The target is an HPF/RaiA family ribosome-associated protein from Cytophagaceae, or possibly one domain of it.

Target sequence: MKVTIQTPGFIAGKALIDYVQGHVAGLSVTNDRILEAQVVLKLVKSDTGENKVCEVRLVVPGNDLFAQKQHHTFENAVLHCIDALKQQASRWKQLHDPGRYRGAIPGI

Starting minibinder: QTLFNKIYDAYEEVSKTMSPRERQHLGGLLAAENGGEFYDPDEDYDPEEKAIIARAKAIFAAMKAEAAQ

Predicted starting complex, target first:
């Protein structure tokens, strides 16, 4: 799985990049159908102090899955994106590959 | 309630007069503000880049002090 991390307008620290890359790459451990993960980290103004936005797009065969979360830290925003994408990827996998019977079951 | 927002506004104004590299490092300091990490640029940066980082840190500290008034 190819992981791309963009931080428009700023240089992110190494520890943050490593954290994001490691957690996002973990999505491929449970779903080998993910071709690419595109991460964007953004700074925003917020009245609640939640000034960090993470956007993650997963490229799967024939579709893209997407999550966007806003939190006080990029680390938390990324974790919430991953949680949402795990749920979406599970639903996508069930709809597009409901087990290994699709091409091997006679008479279906 | 929004110290980060005051720093963000200062960042947008100050960055207009900075070089692209200075602006990106200043943006990195802003990104680490209230974050779970320190801004710690890779030690592999050459001395010229490290000087840019030092200037960005000084400017950011001044911005934070002014915003906290």

At the starting site, the binder's first helix lies along target L43, K45, S46 and N51, its second helix meets target F10, I11 and L43, and the following loop reaches target L16 and K52. All structures and binding outcomes here are predicted, not measured. Each mutant is made from, and compared with, the best binder so far, called the parent sequence.

## Mutant 1

Problem: Is Y8K worth synthesizing for tighter binding?

Solution: No, it is predicted to bind far worse. Y8, in the first helix, rests against target L43 and K45, and with lysine there the binder cannot be placed reliably. Lysine probably fails to replace the ring's broad nonpolar surface, and it brings a positive charge toward target K45.

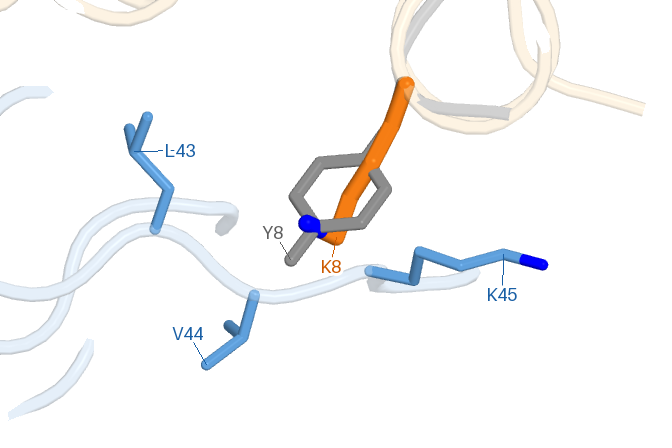
Y8K overlaid on the parent's pose near target L43, V44 and K45, with the old side chain gray, the new one orange and target residues blue. Throughout, dashed lines are the polar contacts of just the one model drawn; the text counts only contacts that most of the models share.

## Mutant 2

Problem: How is binding affected by N5R/Y45Q?

Solution: Very negatively, in the prediction. Binder N5 touches target K45 and hydrogen-bonds to the target S46 backbone, while binder Y45, in a loop, only grazes target I11. The mutant has no dependable pose, and this pair alone cannot show which mutation is responsible.

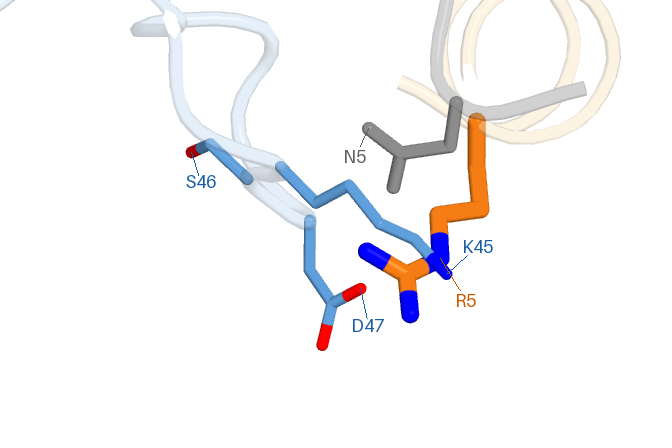
N5R overlaid on the parent's pose near target K45, S46 and D47.

## Mutant 3

Problem: Is N5R alone worth pursuing?

Solution: No, predicted binding is much worse. Arginine is enough to unsettle the pose without Y45Q. Its length may not suit the close hydrogen bond to target S46, and its charge may repel target K45.

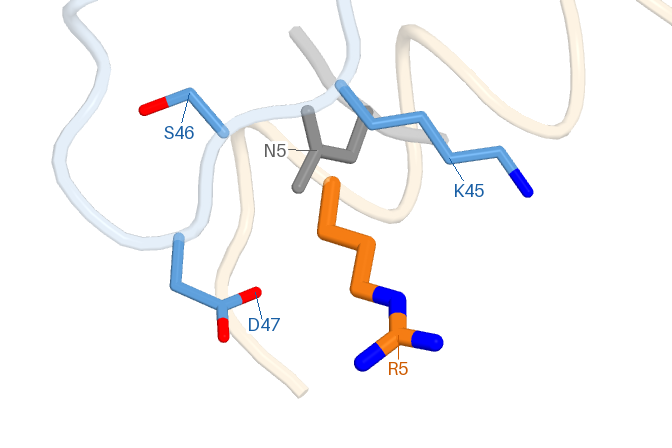
N5R beside target K45, S46 and D47.

## Mutant 4

Problem: Would G36A/Y39F be worth making for a tighter complex?

Solution: No, it is expected to bind worse. Both loop residues make only glancing contact, G36 with target T73 and E75, and Y39 with target I11, yet the pose becomes uncertain. Losing glycine's flexibility or tyrosine's hydroxyl could matter, but the contacts do not say.

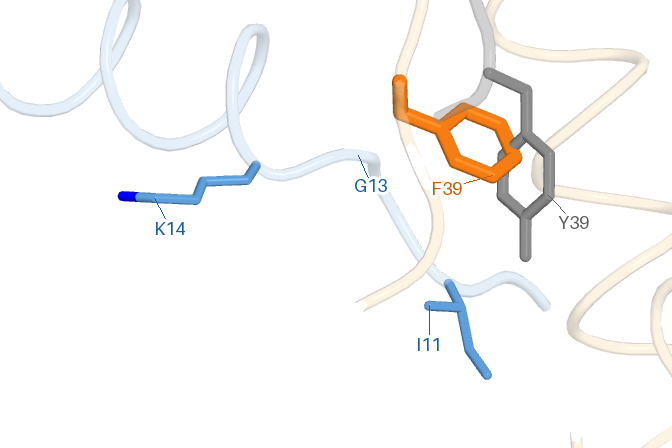
Y39F near target I11, G13 and K14.

## Mutant 5

Problem: What does E37L do to binding?

Solution: It weakens predicted binding. Loop residue E37 lies against target L16, so leucine might seem a natural partner, but no reliable pose emerges. Perhaps this position needs a polar tip that can stay in water.

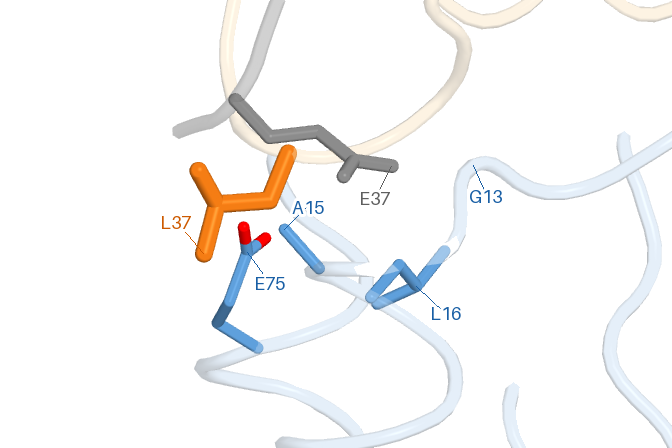
E37L near target G13, A15, L16 and E75.

## Mutant 6

Problem: Does N5D merit follow-up for binding?

Solution: Yes, it is predicted to bind better. Aspartate, nearly the same shape as asparagine, keeps the contact with target K45 and the hydrogen bond to the target S46 backbone. Its negative charge may suit that lysine, although it also sits close to the like charge of target D47. N5D joins the parent sequence.

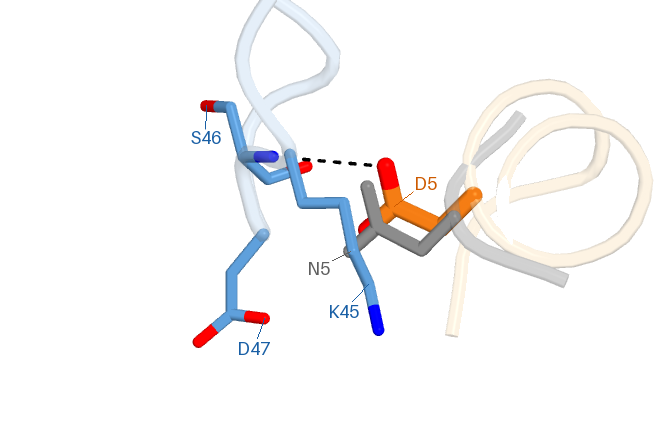
N5D beside target K45, S46 and D47.

## Mutant 7

Problem: If the goal is tighter binding, is F4K/D42P worth synthesizing?

Solution: No, modelled binding is far weaker. F4, in the first helix, leans on target N51, and loop residue D42 on target K14. The mutant cannot be positioned with confidence. Either losing the aromatic ring or replacing the acid with a rigid proline could be the cause.

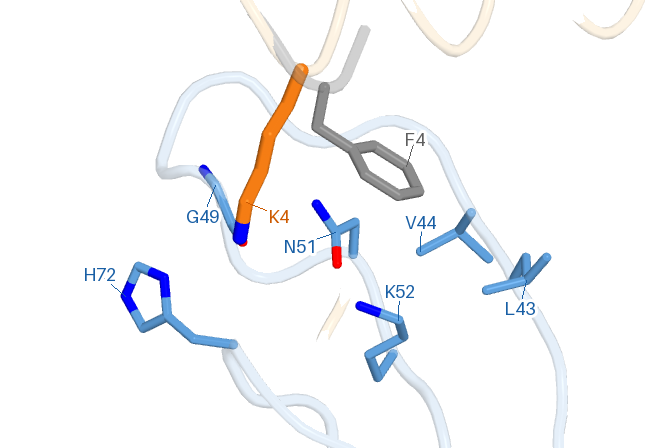
F4K overlaid on the parent's pose near target L43, N51 and K52.

## Mutant 8

Problem: How does binding respond to Y39H/D40G?

Solution: Negatively, by prediction. In the parent sequence, Y39 hydrogen-bonds to the target I11 backbone, and D40 makes a backbone-to-backbone bond with target K14. The mutant's placement is uncertain. The shorter histidine may not reach, or glycine may loosen the loop.

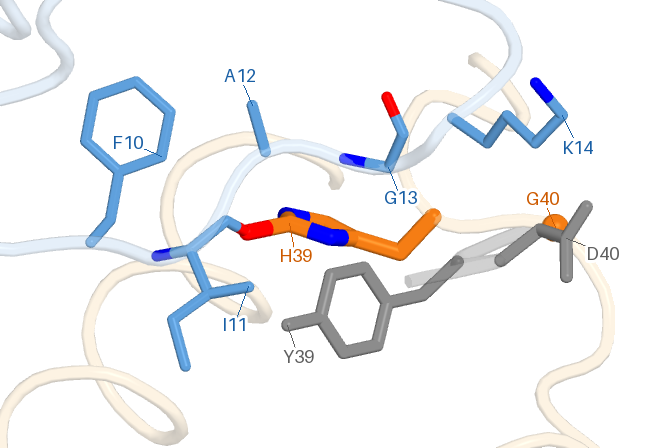
Y39H/D40G near target I11, G13 and K14.

## Mutant 9

Problem: Is F4Y/N34D worth pursuing for binding?

Solution: No, it is computed to bind much worse. F4 contacts target N51, and loop residue N34 brushes target G49, N51, K52, H72 and T73. An added hydroxyl and a new negative charge thus arrive at the same patch, and no trustworthy pose results. Their effects cannot be separated.

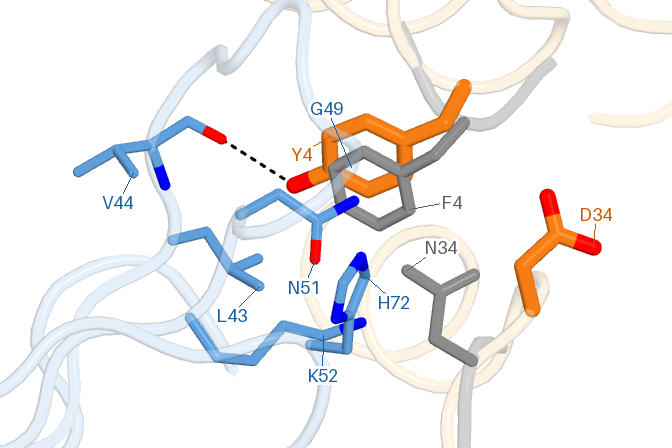
F4Y/N34D near target G49, N51, K52 and H72.

## Mutant 10

Problem: Is F38A a candidate for synthesis as a tighter binder?

Solution: Yes, it is predicted to bind far better. F38, in the loop, has no consistent target contact, whereas A38 nestles against target F74 and forms a backbone-to-backbone hydrogen bond with target G13. Removing the ring seems to let the loop settle closer.

The interface also shifts elsewhere. Binder D5 gains a hydrogen bond to target N51, Y8 reaches target V44, and Y11 bonds to the target G9 backbone, while the Y39 and D40 bonds to target I11 and K14 disappear. F38A is carried forward.

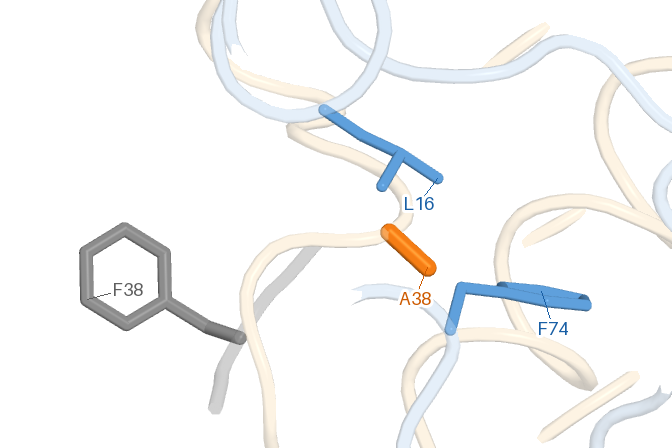
F38A near target L16 and F74, with the old binder overlaid on the new pose.

## Mutant 11

Problem: How is binding affected by Y8W/N34T?

Solution: It is predicted to suffer. W8 still covers target L43, V44 and K45, but lacks Y8's hydrogen bond to the L43 backbone. T34 trades a bond to target N51 for bonds to target K52 and the H72 backbone. Binder F4 moves from target N51 to T48 and G49, and D5 leaves target K45 and S46 for D47. The larger ring may displace the first helix, though N34T could also contribute.

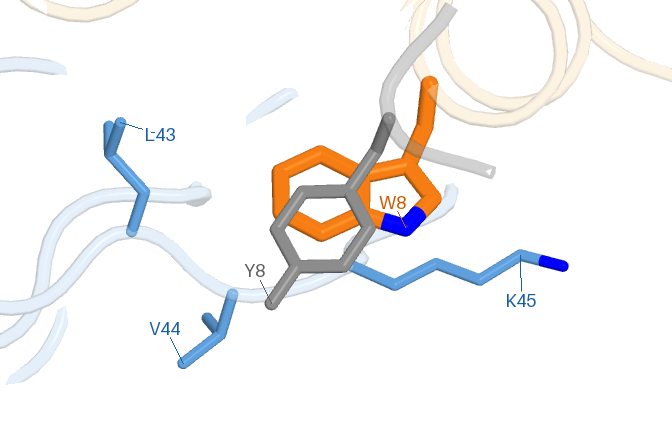
Y8W against target L43, V44 and K45.

## Mutant 12

Problem: Is Y8K worth pursuing in the present parent sequence?

Solution: No, predicted binding again falls sharply. Y8 now contacts target L43, V44 and K45 and hydrogen-bonds to the L43 backbone. With lysine the pose is again unreliable, suggesting that the reseated loop cannot make up for the missing ring.

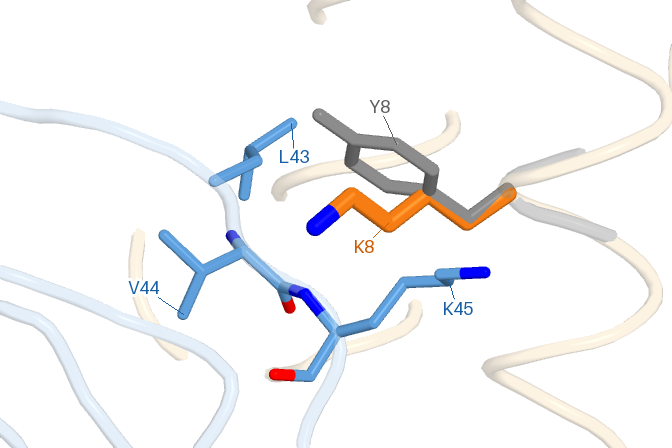
Y8K overlaid on the parent's pose near target L43, V44 and K45.

## Mutant 13

Problem: Would synthesizing A38M be worthwhile for tighter binding?

Solution: No, it is expected to bind far worse. A38 fits against target F74 with its backbone bonded to target G13, and methionine leaves no well-defined pose. Since phenylalanine also does much worse than alanine, the space probably admits only a small side chain.

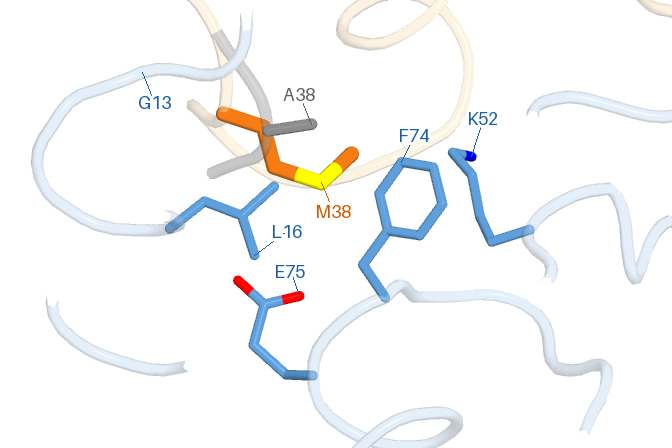
A38M near target G13, L16 and F74.

## Mutant 14

Problem: What effect does E66K have on binding?

Solution: Essentially none is predicted. Position 66, in the third helix, has no lasting target contact with either charge. The bond from binder D5 to target N51 disappears without evident cost. The parent sequence keeps E66.

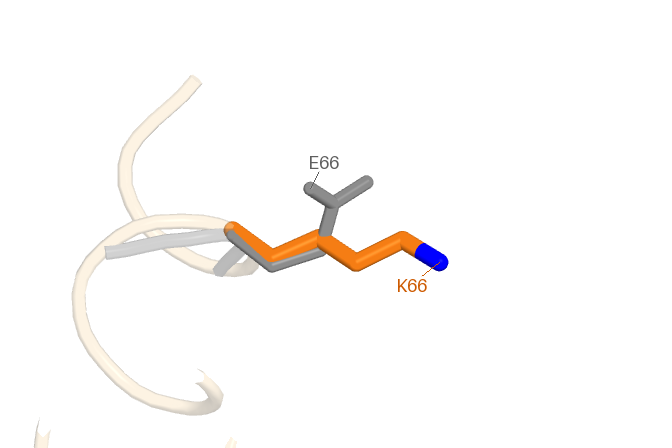
E66K, with no target residue close enough to draw.

## Mutant 15

Problem: Does F4L/E43K deserve follow-up for binding?

Solution: No, computed binding is much weaker. Binder F4 rests on target N51, and binder E43, in the loop, hydrogen-bonds to the target K14 backbone. The mutant has no reliable placement. Leucine offers less flat surface, and lysine cannot accept a hydrogen bond as glutamate does, so either may be at fault.

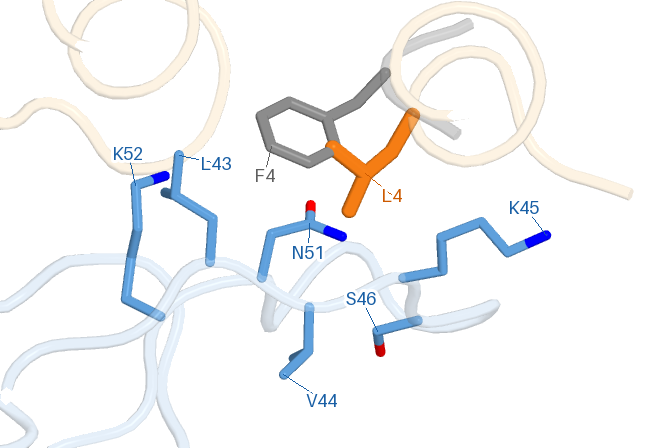
F4L overlaid on the parent's pose near target L43, K45 and N51.

## Mutant 16

Problem: Is R23A/Y39W worth making to tighten binding?

Solution: No, it is predicted to bind far worse. Position 23, in the second helix, only skims target G9 before and after. Y39 lies against target I11, but W39 merely grazes target G13. Binder D40 gains contact with target K14, while A38 loses target F74, and Q24 and D5 lose bonds to target F10 and N51. Tryptophan may pry the loop away, though R23A is not ruled out.

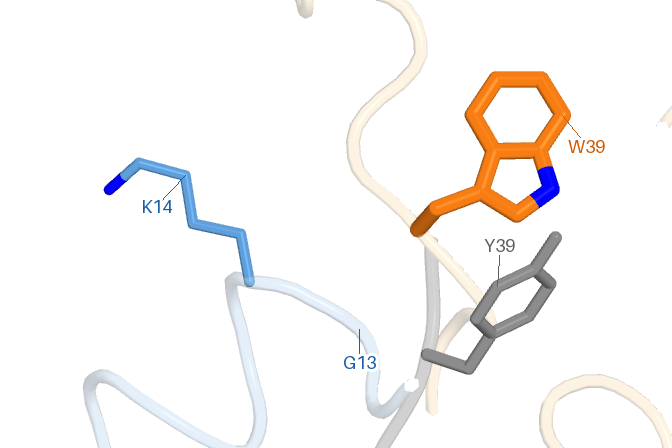
Y39W near target G13 and K14, with the old binder overlaid on the new pose.

## Mutant 17

Problem: How does T2G affect binding?

Solution: Negatively, according to the prediction. T2, just before the first helix, touches target D47. Glycine loses that contact, and the bond from binder D5 to target N51 also goes. That bond vanishes harmlessly with E66K, so the missing threonine contact or a floppier chain end is the likelier cause.

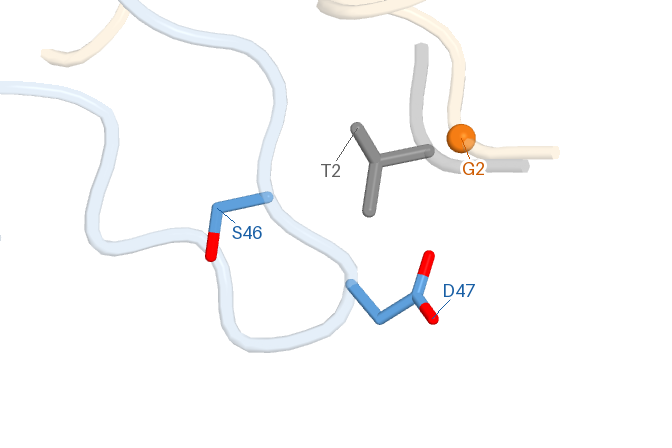
T2G near target S46 and D47.

## Mutant 18

Problem: Is D5S/T17D worth pursuing for binding?

Solution: Yes, it is predicted to bind better. S5 gives up aspartate's contacts with target K45 and N51 and bonds to target S46 backbone to backbone. Position 17, in the first helix, makes no regular target contact either way. Binder T2 gains a bond to the target D47 backbone, and F4 shifts from target N51 to D47 and T48, while Y11 and N34 lose bonds to target G9 and N51.

A small, neutral serine may let the helix approach the acidic D47 more closely, but neither mutation is tested alone. Both are kept.

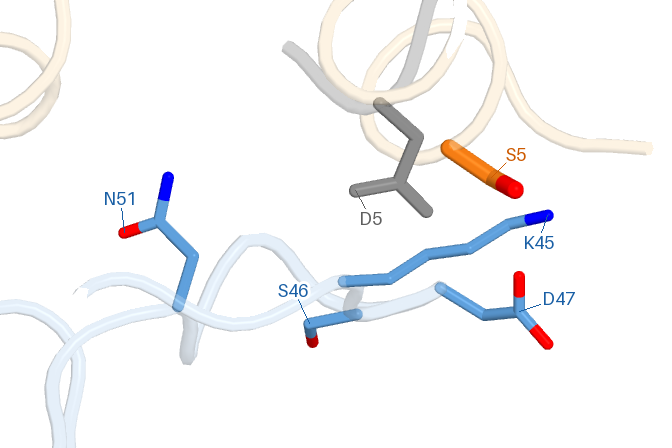
D5S beside target K45, S46, D47 and N51.

## What the target wants

The best design carries N5S, T17D and F38A relative to the start. It is predicted to bind far better, with a confidently modelled interface.

Final sequence: QTLFSKIYDAYEEVSKDMSPRERQHLGGLLAAENGGEAYDPDEDYDPEEKAIIARAKAIFAAMKAEAAQ

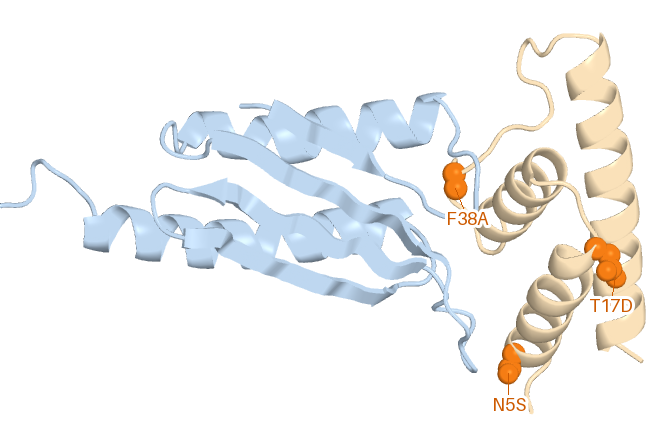
The whole final complex, with the target pale blue, the binder pale orange and side chains that differ from the start as orange spheres.

Along target residues 43 to 49, the predictions favor tyrosine at binder position 8, covering target L43, V44 and K45, and a short polar residue at position 5, serine or aspartate, beside target S46. Lysine at 8 and arginine at 5, both near target K45, are best avoided. Threonine is preferred to glycine at position 2, against target D47. F4 is worth retaining, although its replacements all come paired with other mutations.

In the binder's loop, the predictions favor alanine at position 38, against target F74 and G13, over bulky phenylalanine or methionine, and glutamate over leucine at 37. Y39 against target I11 and E43 bonded to target K14 are also worth keeping, again on the evidence of paired mutations only.

The rest of the modelled interface is never varied: binder D9 forms a salt bridge with target K45, Q24 and H25 meet target I11, L30 and A31 cover target L43, and the E33 backbone bonds to target K52. Overall, the predictions favor preserving these contacts and the aromatic rings, with small side chains where the two backbones come together.